# Stepwise replacements in a minibinder against a DUF2577 protein

The target is a DUF2577 domain-containing protein from Paenibacillaceae.

Target sequence: MEEWSINMAKMFKERENKAPLEPTTGKVIGLLPNLRLSLGDEIILDDEDIIVSNRIYSLNLVVGDELILFPSANGQAYYVMDKVGG

Starting minibinder sequence: SDVIRKQRSGGKIGLEIERRDDGTLAIRMALPSSSRPLEIDLSRYSPARVAAIKARVRALKIAFRRIILDPDPEVRAEYEAFAEETFREIERLA

This is the structural model for those sequences.
């Protein structure tokens, strides 16, 4: 195997250190319990891509709400922290 | 169903991944250099082979986040090449 897996891990780790992804916002396009978010108009995040904070479950979300997203260190997931204030 | 796409100057780039009700995994990847579909009947493979395929599909998703979001064109190109290699790995496993 696992030459591909070793090369993948090296590449992702190298880029994580040199050019980390930055915190951003995601727009709600699908409601709990199957939360779906969009990053701009380009990227859809679903349950495999996100780690939802307990705070989010106490909110009455509607489609179009913006949520604060922090990328994980290796860029494999986004932490969904809270709704943007306002 | 996962959809990642961007319209760039000079071309479309994107990744669509769909798990169908019949157990088929459908992947469509578009890069400036290539555009092609792949359909995989996951029920035909051992759990280990399915896991290997899924790991590569997840790597495509991660690579496409960089392709779309990273401000450095050299980094984007590096991840495009990785996505091409990874797609070939999926084709080999299927």
């Amino acid at each position: 195997m696992e030459e591909w897996s070793i090369n993948m891990a090296k590449m992702f780790k190298e880029r994580e250190n040199k050019a980390p992804l930055e915190p951003t916002t995601g727009k709600v396009i699908g409601l709990l319990p199957n939360l779906r978010l969009s990053l701009g108009d380009e990227i859809i995040l679903d349950d495999e891509d996100i780690i939802v904070s307990n705070r989010i479950y106490s909110l009455n979300l509607v489609v179009g709400d913006e949520l604060i997203l922090f990328p994980s260190a290796n860029g494999q997931a986004y932490y969904v922290m809270d709704k943007v204030g306002g | 169903s996962d959809v990642i796409r961007k319209q760039r100057s000079g071309g479309k780039i994107g990744l669509e991944i769909e798990r169908r009700d019949d157990g088929t995994l459908a992947i469509r990847m578009a890069l400036p250099s290539s555009s092609r579909p792949l359909e995989i009947d996951l029920s035909r493979y051992s759990p280990a082979r399915v896991a290997a395929i899924k790991a590569r599909v997840r790597a495509l998703k991660i690579a496409f986040r960089r392709i779309i979001l990273d401000p450095d064109p050299e980094v984007r190109a590096e991840y495009e090449a990785f996505a091409e290699e990874t797609f070939r790995e999926i084709e080999r496993l299927a």

Every structure and outcome here comes from a model's prediction, and none from an experiment.

## Step 1: arginine 56 to leucine, tyrosine 79 to leucine

I'd call the binder replacements arginine 56 to leucine and tyrosine 79 to leucine a predicted loser for binding. They put a plain hydrophobic side chain into helix 1 and helix 2, respectively. Neither the starting design nor the variant can be placed reliably on the target, so contacts cannot explain the drop. The starting design remains the parent sequence, the best so far and the basis of the next step.

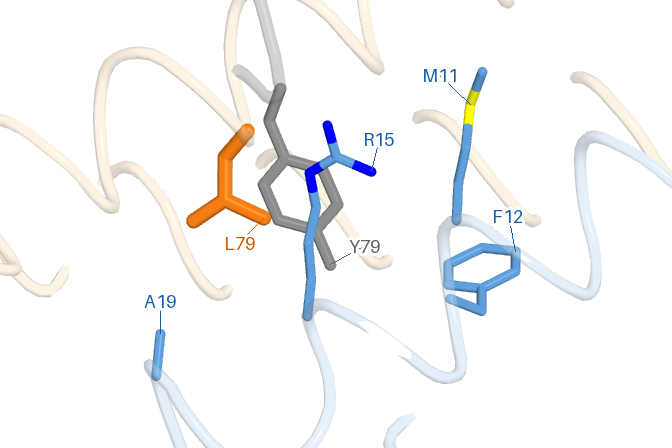
Binder tyrosine 79 to leucine, with the old side chain gray, the new one orange, and target Met11, Phe12, Arg15 and Ala19 blue. Dashes in these pictures mark polar contacts in a single prediction; the text goes by what most predictions agree on, which may be fewer bonds.

## Step 2: isoleucine 4 to tyrosine, phenylalanine 82 to tryptophan

Think of isoleucine 4 to tyrosine with phenylalanine 82 to tryptophan as neutral for predicted binding. The extra aromatic bulk in strand 1 and helix 2 leaves the binder's placement unresolved, and neither replacement is kept.

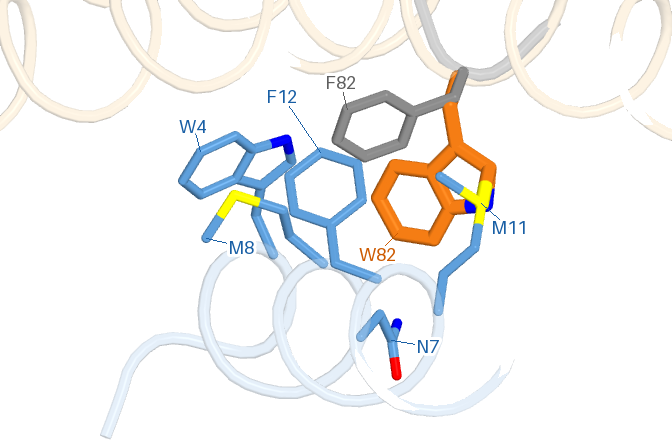
Binder phenylalanine 82 to tryptophan, with target Trp4, Asn7, Met8, Met11 and Phe12.

## Step 3: valine 75 to glutamate

Once valine 75 is changed to glutamate, the modelled interaction is greatly strengthened, and the binder takes up a well-defined position. From helix 2, Glu75 forms a salt bridge with target Arg15 and lies against target Asn17 and Lys18, hydrogen-bonding to Asn17 and the Lys18 backbone. A carboxylate plausibly suits this basic, polar patch, where valine's side chain can offer neither charge nor hydrogen bonds. This variant becomes the parent sequence.

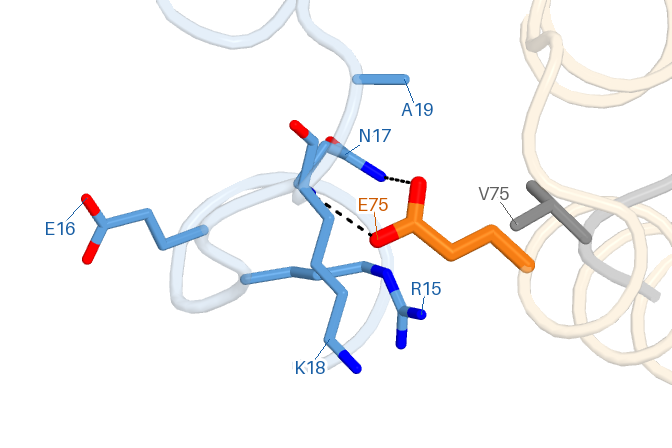
Binder valine 75 to glutamate, with target Arg15, Glu16, Asn17, Lys18 and Ala19.

## Step 4: glutamate 75 to serine

Comment on glutamate 75 to serine: seems to hurt predicted binding. Short, uncharged Ser75 manages only a hydrogen bond to target Arg15. Binder Arg66 gains a hydrogen bond to the target's Ala19 backbone, but binder Asp2 and Lys61 lose their salt bridges to target Arg36 and Asp46, and binder Ile4 leaves target Ile43. Glutamate may be steadying the wider interface at this stage, and it stays.

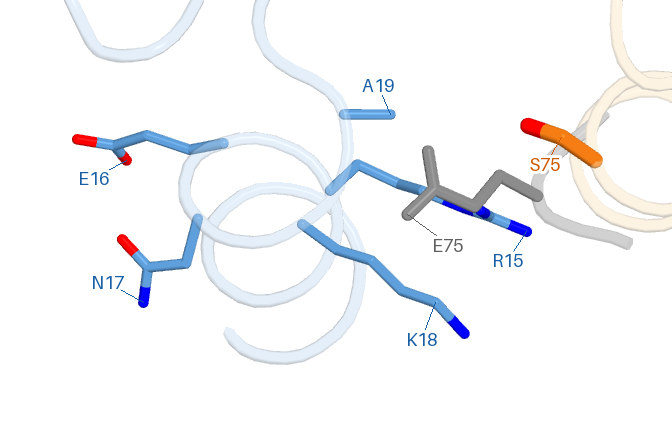
Binder glutamate 75 to serine, with target Arg15 through Ala19.

## Step 5: valine 3 to isoleucine, lysine 6 to isoleucine

Valine 3 to isoleucine with lysine 6 to isoleucine, set against the parent sequence: predicted to outperform it by a wide margin. Both lie in strand 1. Val3 pairs its backbone with target Ile44, whereas Ile3 only grazes target Arg36 and Ile44. Lys6 rests on target Glu42, whereas Ile6 finds a hydrophobic partner in target Ile43.

The strand pairing shifts register. The backbone of binder Arg5 switches from target Glu42 to Ile44, and binder Gln7 takes over at Glu42. Binder Ile4 trades target Ile43 for Asp46. Isoleucine favors strands and may stabilize this alignment, though neither replacement is tested alone. Both are carried forward.

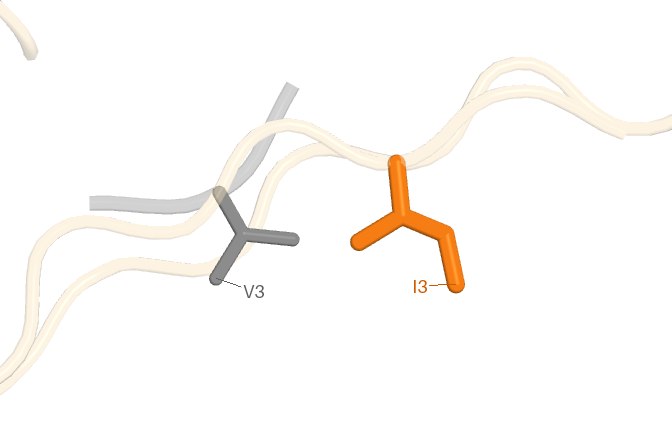
Binder valine 3 to isoleucine, with the old binder laid onto the new pose and no target residue close enough to draw.

## Step 6: alanine 26 to valine, proline 71 to glutamate

I'd call alanine 26 to valine with proline 71 to glutamate neutral for computed binding. Position 26 in strand 3 and position 71 in a loop make no lasting target contact before or after, which fits the result. The parent sequence stands.

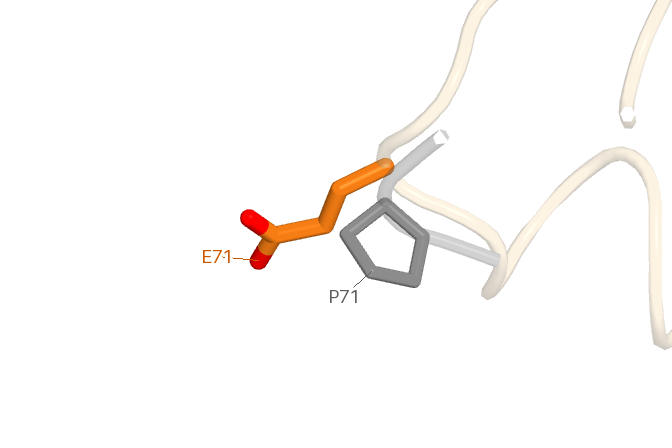
Binder proline 71 to glutamate, with no target residue near enough to show.

## Step 7: glycine 14 to serine

Think of glycine 14 to serine as a neutral replacement for predicted binding. It adds a small polar side chain to strand 2, where neither residue engages the target consistently. Gly14 stays.

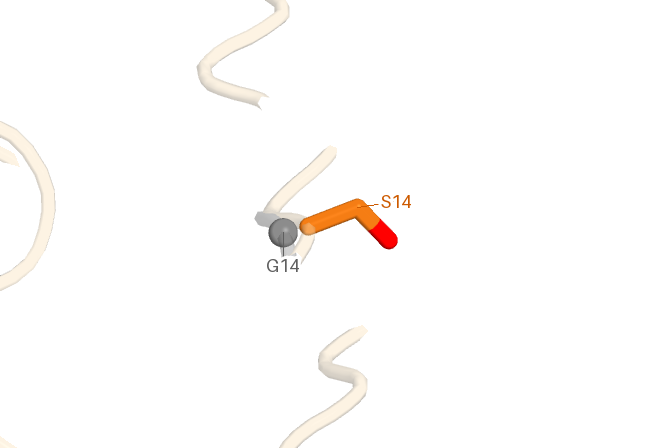
Binder glycine 14 to serine, with no target residue within drawing range.

## Step 8: isoleucine 3 to lysine, glutamate 85 to isoleucine

Once isoleucine 3 is changed to lysine and glutamate 85 to isoleucine, the modelled interaction is about as strong as before. In strand 1, Lys3 exchanges glancing contacts for a backbone hydrogen bond to target Arg36. In helix 2, Glu85 lies against target Trp4 and hydrogen-bonds to target Asn7, while Ile85 only brushes Trp4. Binder Arg58 gains a hydrogen bond to target Gln76. Gains and losses may cancel, and neither replacement is kept.

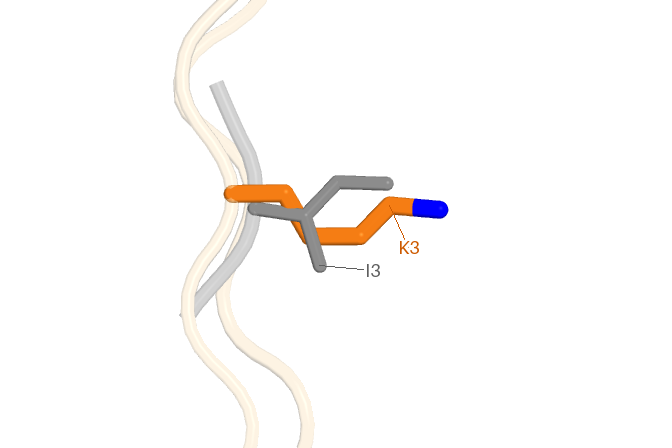
Binder isoleucine 3 to lysine, with no target residue close enough to draw.

## Step 9: glutamate 75 to valine, glutamate 91 to alanine

Comment on glutamate 75 to valine with glutamate 91 to alanine: seems not to matter for predicted binding. Both sit in helix 2. Val75 still leans on target Arg15 but cannot form the salt bridge, and position 91 has no stable target contact either way. This reverses the replacement that brings the large gain in step 3, so perhaps the realigned strand now holds the binder in place without that charge. The parent sequence keeps both glutamates.

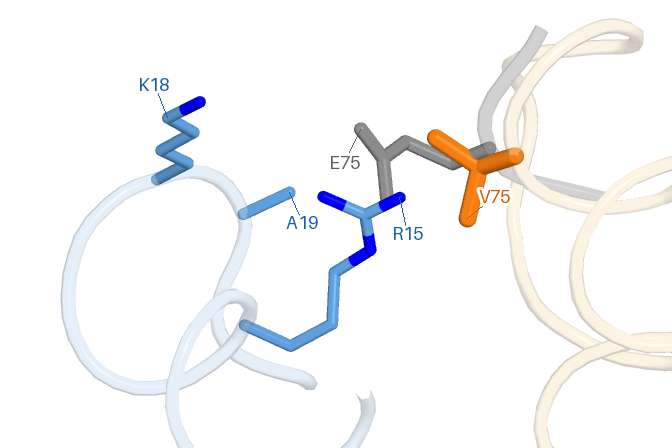
Binder glutamate 75 to valine, with target Arg15, Lys18 and Ala19.

## Step 10: isoleucine 6 to arginine, glutamate 85 to alanine

Isoleucine 6 to arginine with glutamate 85 to alanine, set against the parent sequence: predicted to underperform it badly. Arg6 gives up the packing against target Ile43 and merely skims target Glu42. Binder Arg5 and Gln7 lose their backbone pairing, and Ala85 drops the contacts with target Trp4 and Asn7. Since position 85 tolerates a change in step 8, a charged residue at hydrophobic position 6 is the likelier cause, although it is not isolated. Both are discarded.

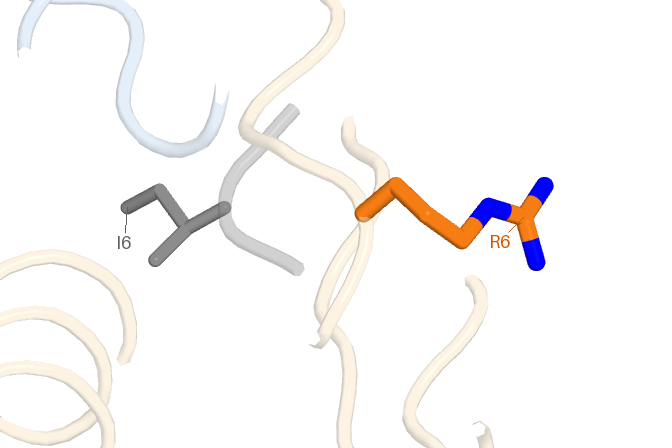
Binder isoleucine 6 to arginine, with the old binder laid onto the new pose and no target residue near enough to show.

## Step 11: lysine 12 to glycine

I'd call lysine 12 to glycine neutral for predicted binding. This loop position has no persistent target contact with either residue. Nearby, binder Ser9 picks up a hydrogen bond to target Glu42 without evident benefit, and Lys12 stays.

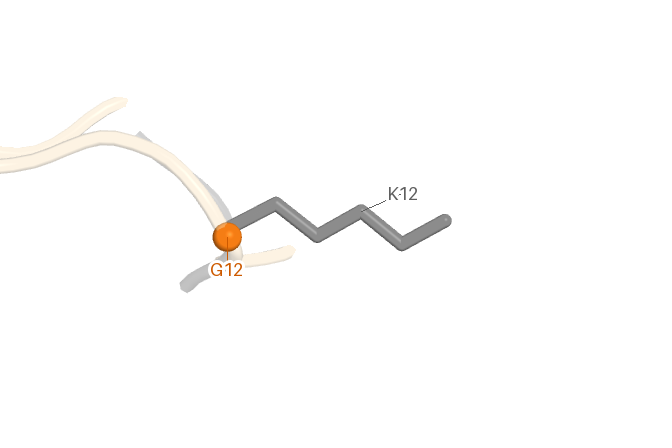
Binder lysine 12 to glycine, with no target residue within drawing range.

## Step 12: isoleucine 6 to tyrosine, isoleucine 62 to tyrosine

Think of isoleucine 6 to tyrosine with isoleucine 62 to tyrosine as a large downgrade to predicted binding. Tyr6 still meets target Ile43 and adds a hydrogen bond to the target's Ile44 backbone. In helix 1, Tyr62 keeps target Phe12 but moves from target Gln76 to Gly75, while binder Arg65 comes off target Leu45. These modest changes hardly explain so large a fall, though the rings may be too bulky at either site. Both isoleucines stay.

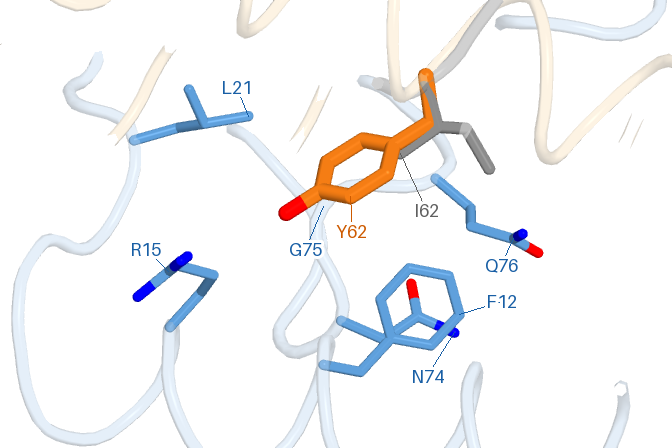
Binder isoleucine 62 to tyrosine, with target Phe12, Arg15, Leu21, Asn74, Gly75 and Gln76.

## Step 13: isoleucine 4 to tyrosine, alanine 59 to tryptophan

Once isoleucine 4 is changed to tyrosine and alanine 59 to tryptophan, the computed interaction is undermined. Tyr4 retains the strand's contacts with target Ile44 and Asp46 and adds a hydrogen bond to the Ile44 backbone. In helix 1, Ala59 touches only target Trp4, while Trp59 also reaches target Met8, Phe12 and Gln76. Added contacts do not account for a loss, but crowding is one possibility. The parent sequence stands.

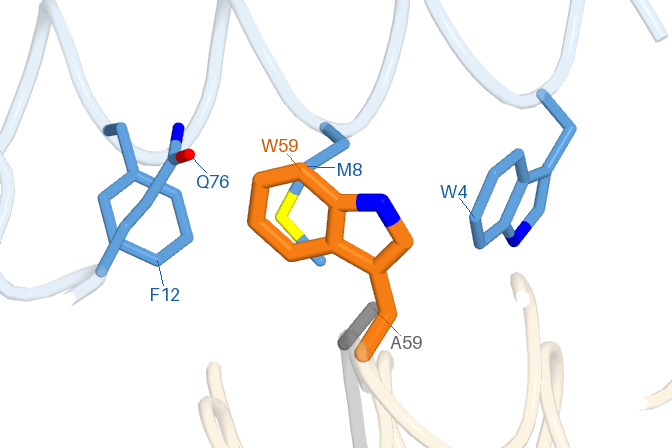
Binder alanine 59 to tryptophan, with target Trp4, Met8, Phe12 and Gln76.

## Step 14: arginine 5 to tyrosine, arginine 66 to asparagine

Comment on arginine 5 to tyrosine with arginine 66 to asparagine: seems to hurt predicted binding severely. Tyr5 loses the strand's backbone pairing with target Ile44. In helix 1, Arg66 hydrogen-bonds to the target's Ala19 backbone and rests on target Leu21, whereas the shorter Asn66 just grazes target Arg15. Binder Leu69 also leaves Leu21, and binder Glu75 and Glu78 lose their salt bridges to Arg15. Either replacement could be responsible, and neither is kept.

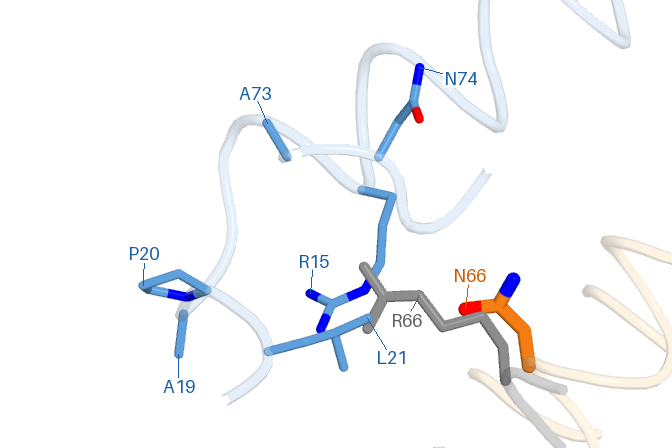
Binder arginine 66 to asparagine, with target Arg15, Ala19, Pro20, Leu21, Ala73 and Asn74.

## Step 15: lysine 61 to tyrosine, leucine 69 to isoleucine

Lysine 61 to tyrosine with leucine 69 to isoleucine, set against the parent sequence: predicted to fall far below it. In the parent's helix 1, Lys61 forms salt bridges with target Asp46, Glu48 and Asp49, and Leu69 nestles against target Leu21 and Ile43. The variant has no dependable placement. Removing the positive charge from an acidic cluster is a plausible cause, but isoleucine's different branching may contribute. Both are dropped.

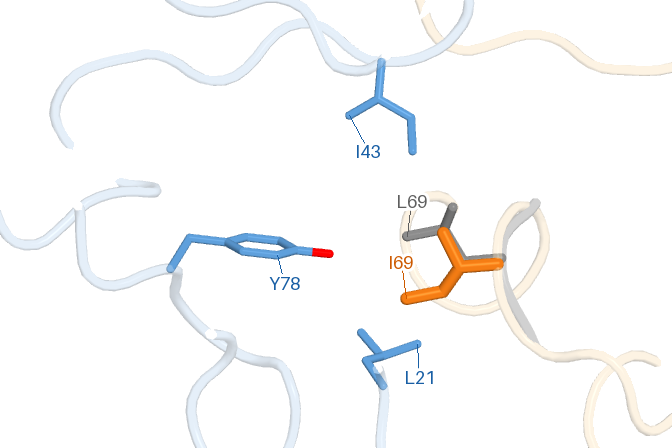
Binder leucine 69 to isoleucine, with the variant laid onto the earlier design's pose beside target Leu21, Ile43 and Tyr78.

## Step 16: arginine 5 to asparagine, arginine 56 to phenylalanine

I'd call arginine 5 to asparagine with arginine 56 to phenylalanine a heavy loser for predicted binding. Arg5 pairs its backbone with target Ile44, while Arg56 in helix 1 forms a salt bridge with target Glu2 and lies against target Trp4. After the replacements, the binder's position becomes uncertain. Asparagine is a poor strand former and phenylalanine has no charge, so either may matter. Both arginines stay.

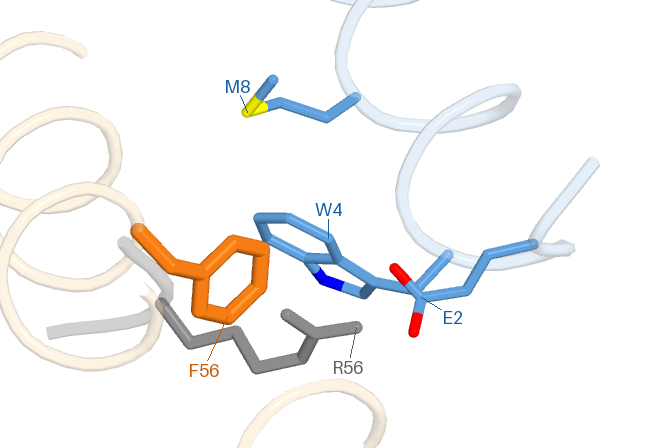
Binder arginine 56 to phenylalanine, with the variant laid onto the earlier design's pose beside target Glu2, Trp4 and Met8.

## Step 17: alanine 26 to valine, arginine 66 to methionine

Think of alanine 26 to valine with arginine 66 to methionine as an upgrade to predicted binding. Met66 gives up the hydrogen bond to target Ala19 but keeps target Leu21 and adds target Gly75. Binder Asp70 takes over the salt bridge to target Arg15 from binder Glu75 and Glu78, and binder Ser9 gains contact with target Glu42.

Val26 makes no lasting target contact and belongs to a neutral pair in step 6, so Met66 is the likelier contributor. Its long, nonpolar side chain may preserve packing that asparagine cannot, while removing a positive charge near target Arg15. Both replacements are kept.

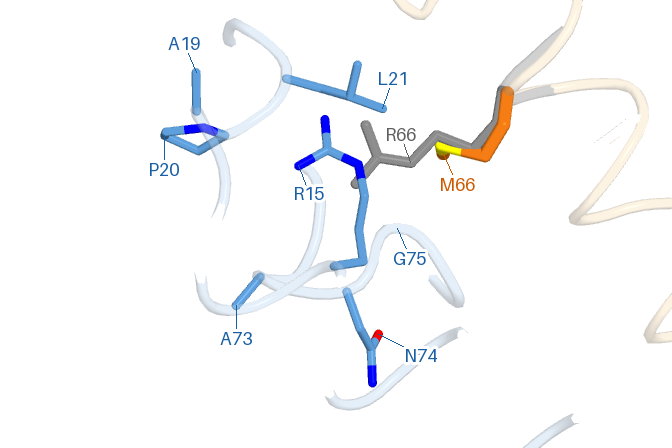
Binder arginine 66 to methionine, with target Arg15, Ala19, Pro20, Leu21, Ala73, Asn74 and Gly75.

## The resulting design

The best design overall comes from step 17 and is predicted to bind far better than the start. It carries valine 3 to isoleucine, lysine 6 to isoleucine, alanine 26 to valine, arginine 66 to methionine and valine 75 to glutamate.

Final sequence: SDIIRIQRSGGKIGLEIERRDDGTLVIRMALPSSSRPLEIDLSRYSPARVAAIKARVRALKIAFRMIILDPDPEERAEYEAFAEETFREIERLA

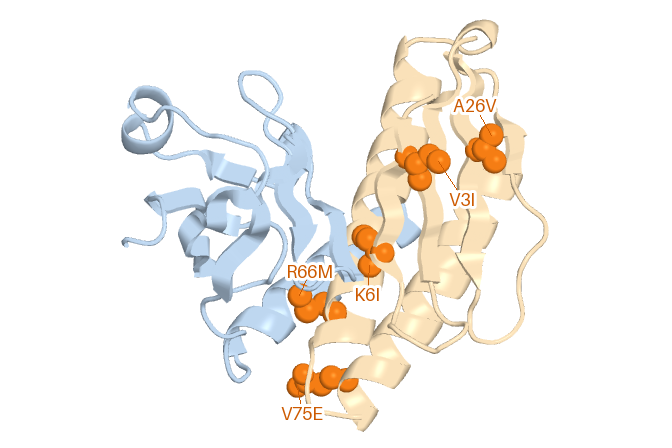
The whole final complex, with the target pale blue, the binder pale orange and the side chains that differ from the start as orange spheres.

## What this target wants from a binder

The predictions favor a strand that pairs with target Ile44 and Glu42 through the backbones of binder Arg5 and Gln7, with a branched hydrophobic residue at position 6 against target Ile43.

In helix 1, they favor positive charges facing the target's acids: binder Arg56 at Glu2, Lys61 at Asp46, Glu48 and Asp49, and Arg65 at Asp49. Nonpolar, nonaromatic side chains fill in around them, with binder Ala59 on target Trp4, Ile62 on target Phe12, and Met66 and Leu69 on target Leu21.

Further along, acidic binder Asp70 meets target Arg15, and binder Glu75 and Glu78 meet target Lys18, although Glu75 appears dispensable in step 9. Aromatic binder Tyr79 and Phe82 cover the target helix around Trp4, Met8 and Met11.

Changes at binder positions 12, 14 and 71 bring no predicted gain. The changes to avoid, mostly inferred from paired replacements, are disrupting the strand at positions 5 and 6, removing the charge at 56 or 61, shortening 66 to a polar residue, and putting large rings at 59 or 62.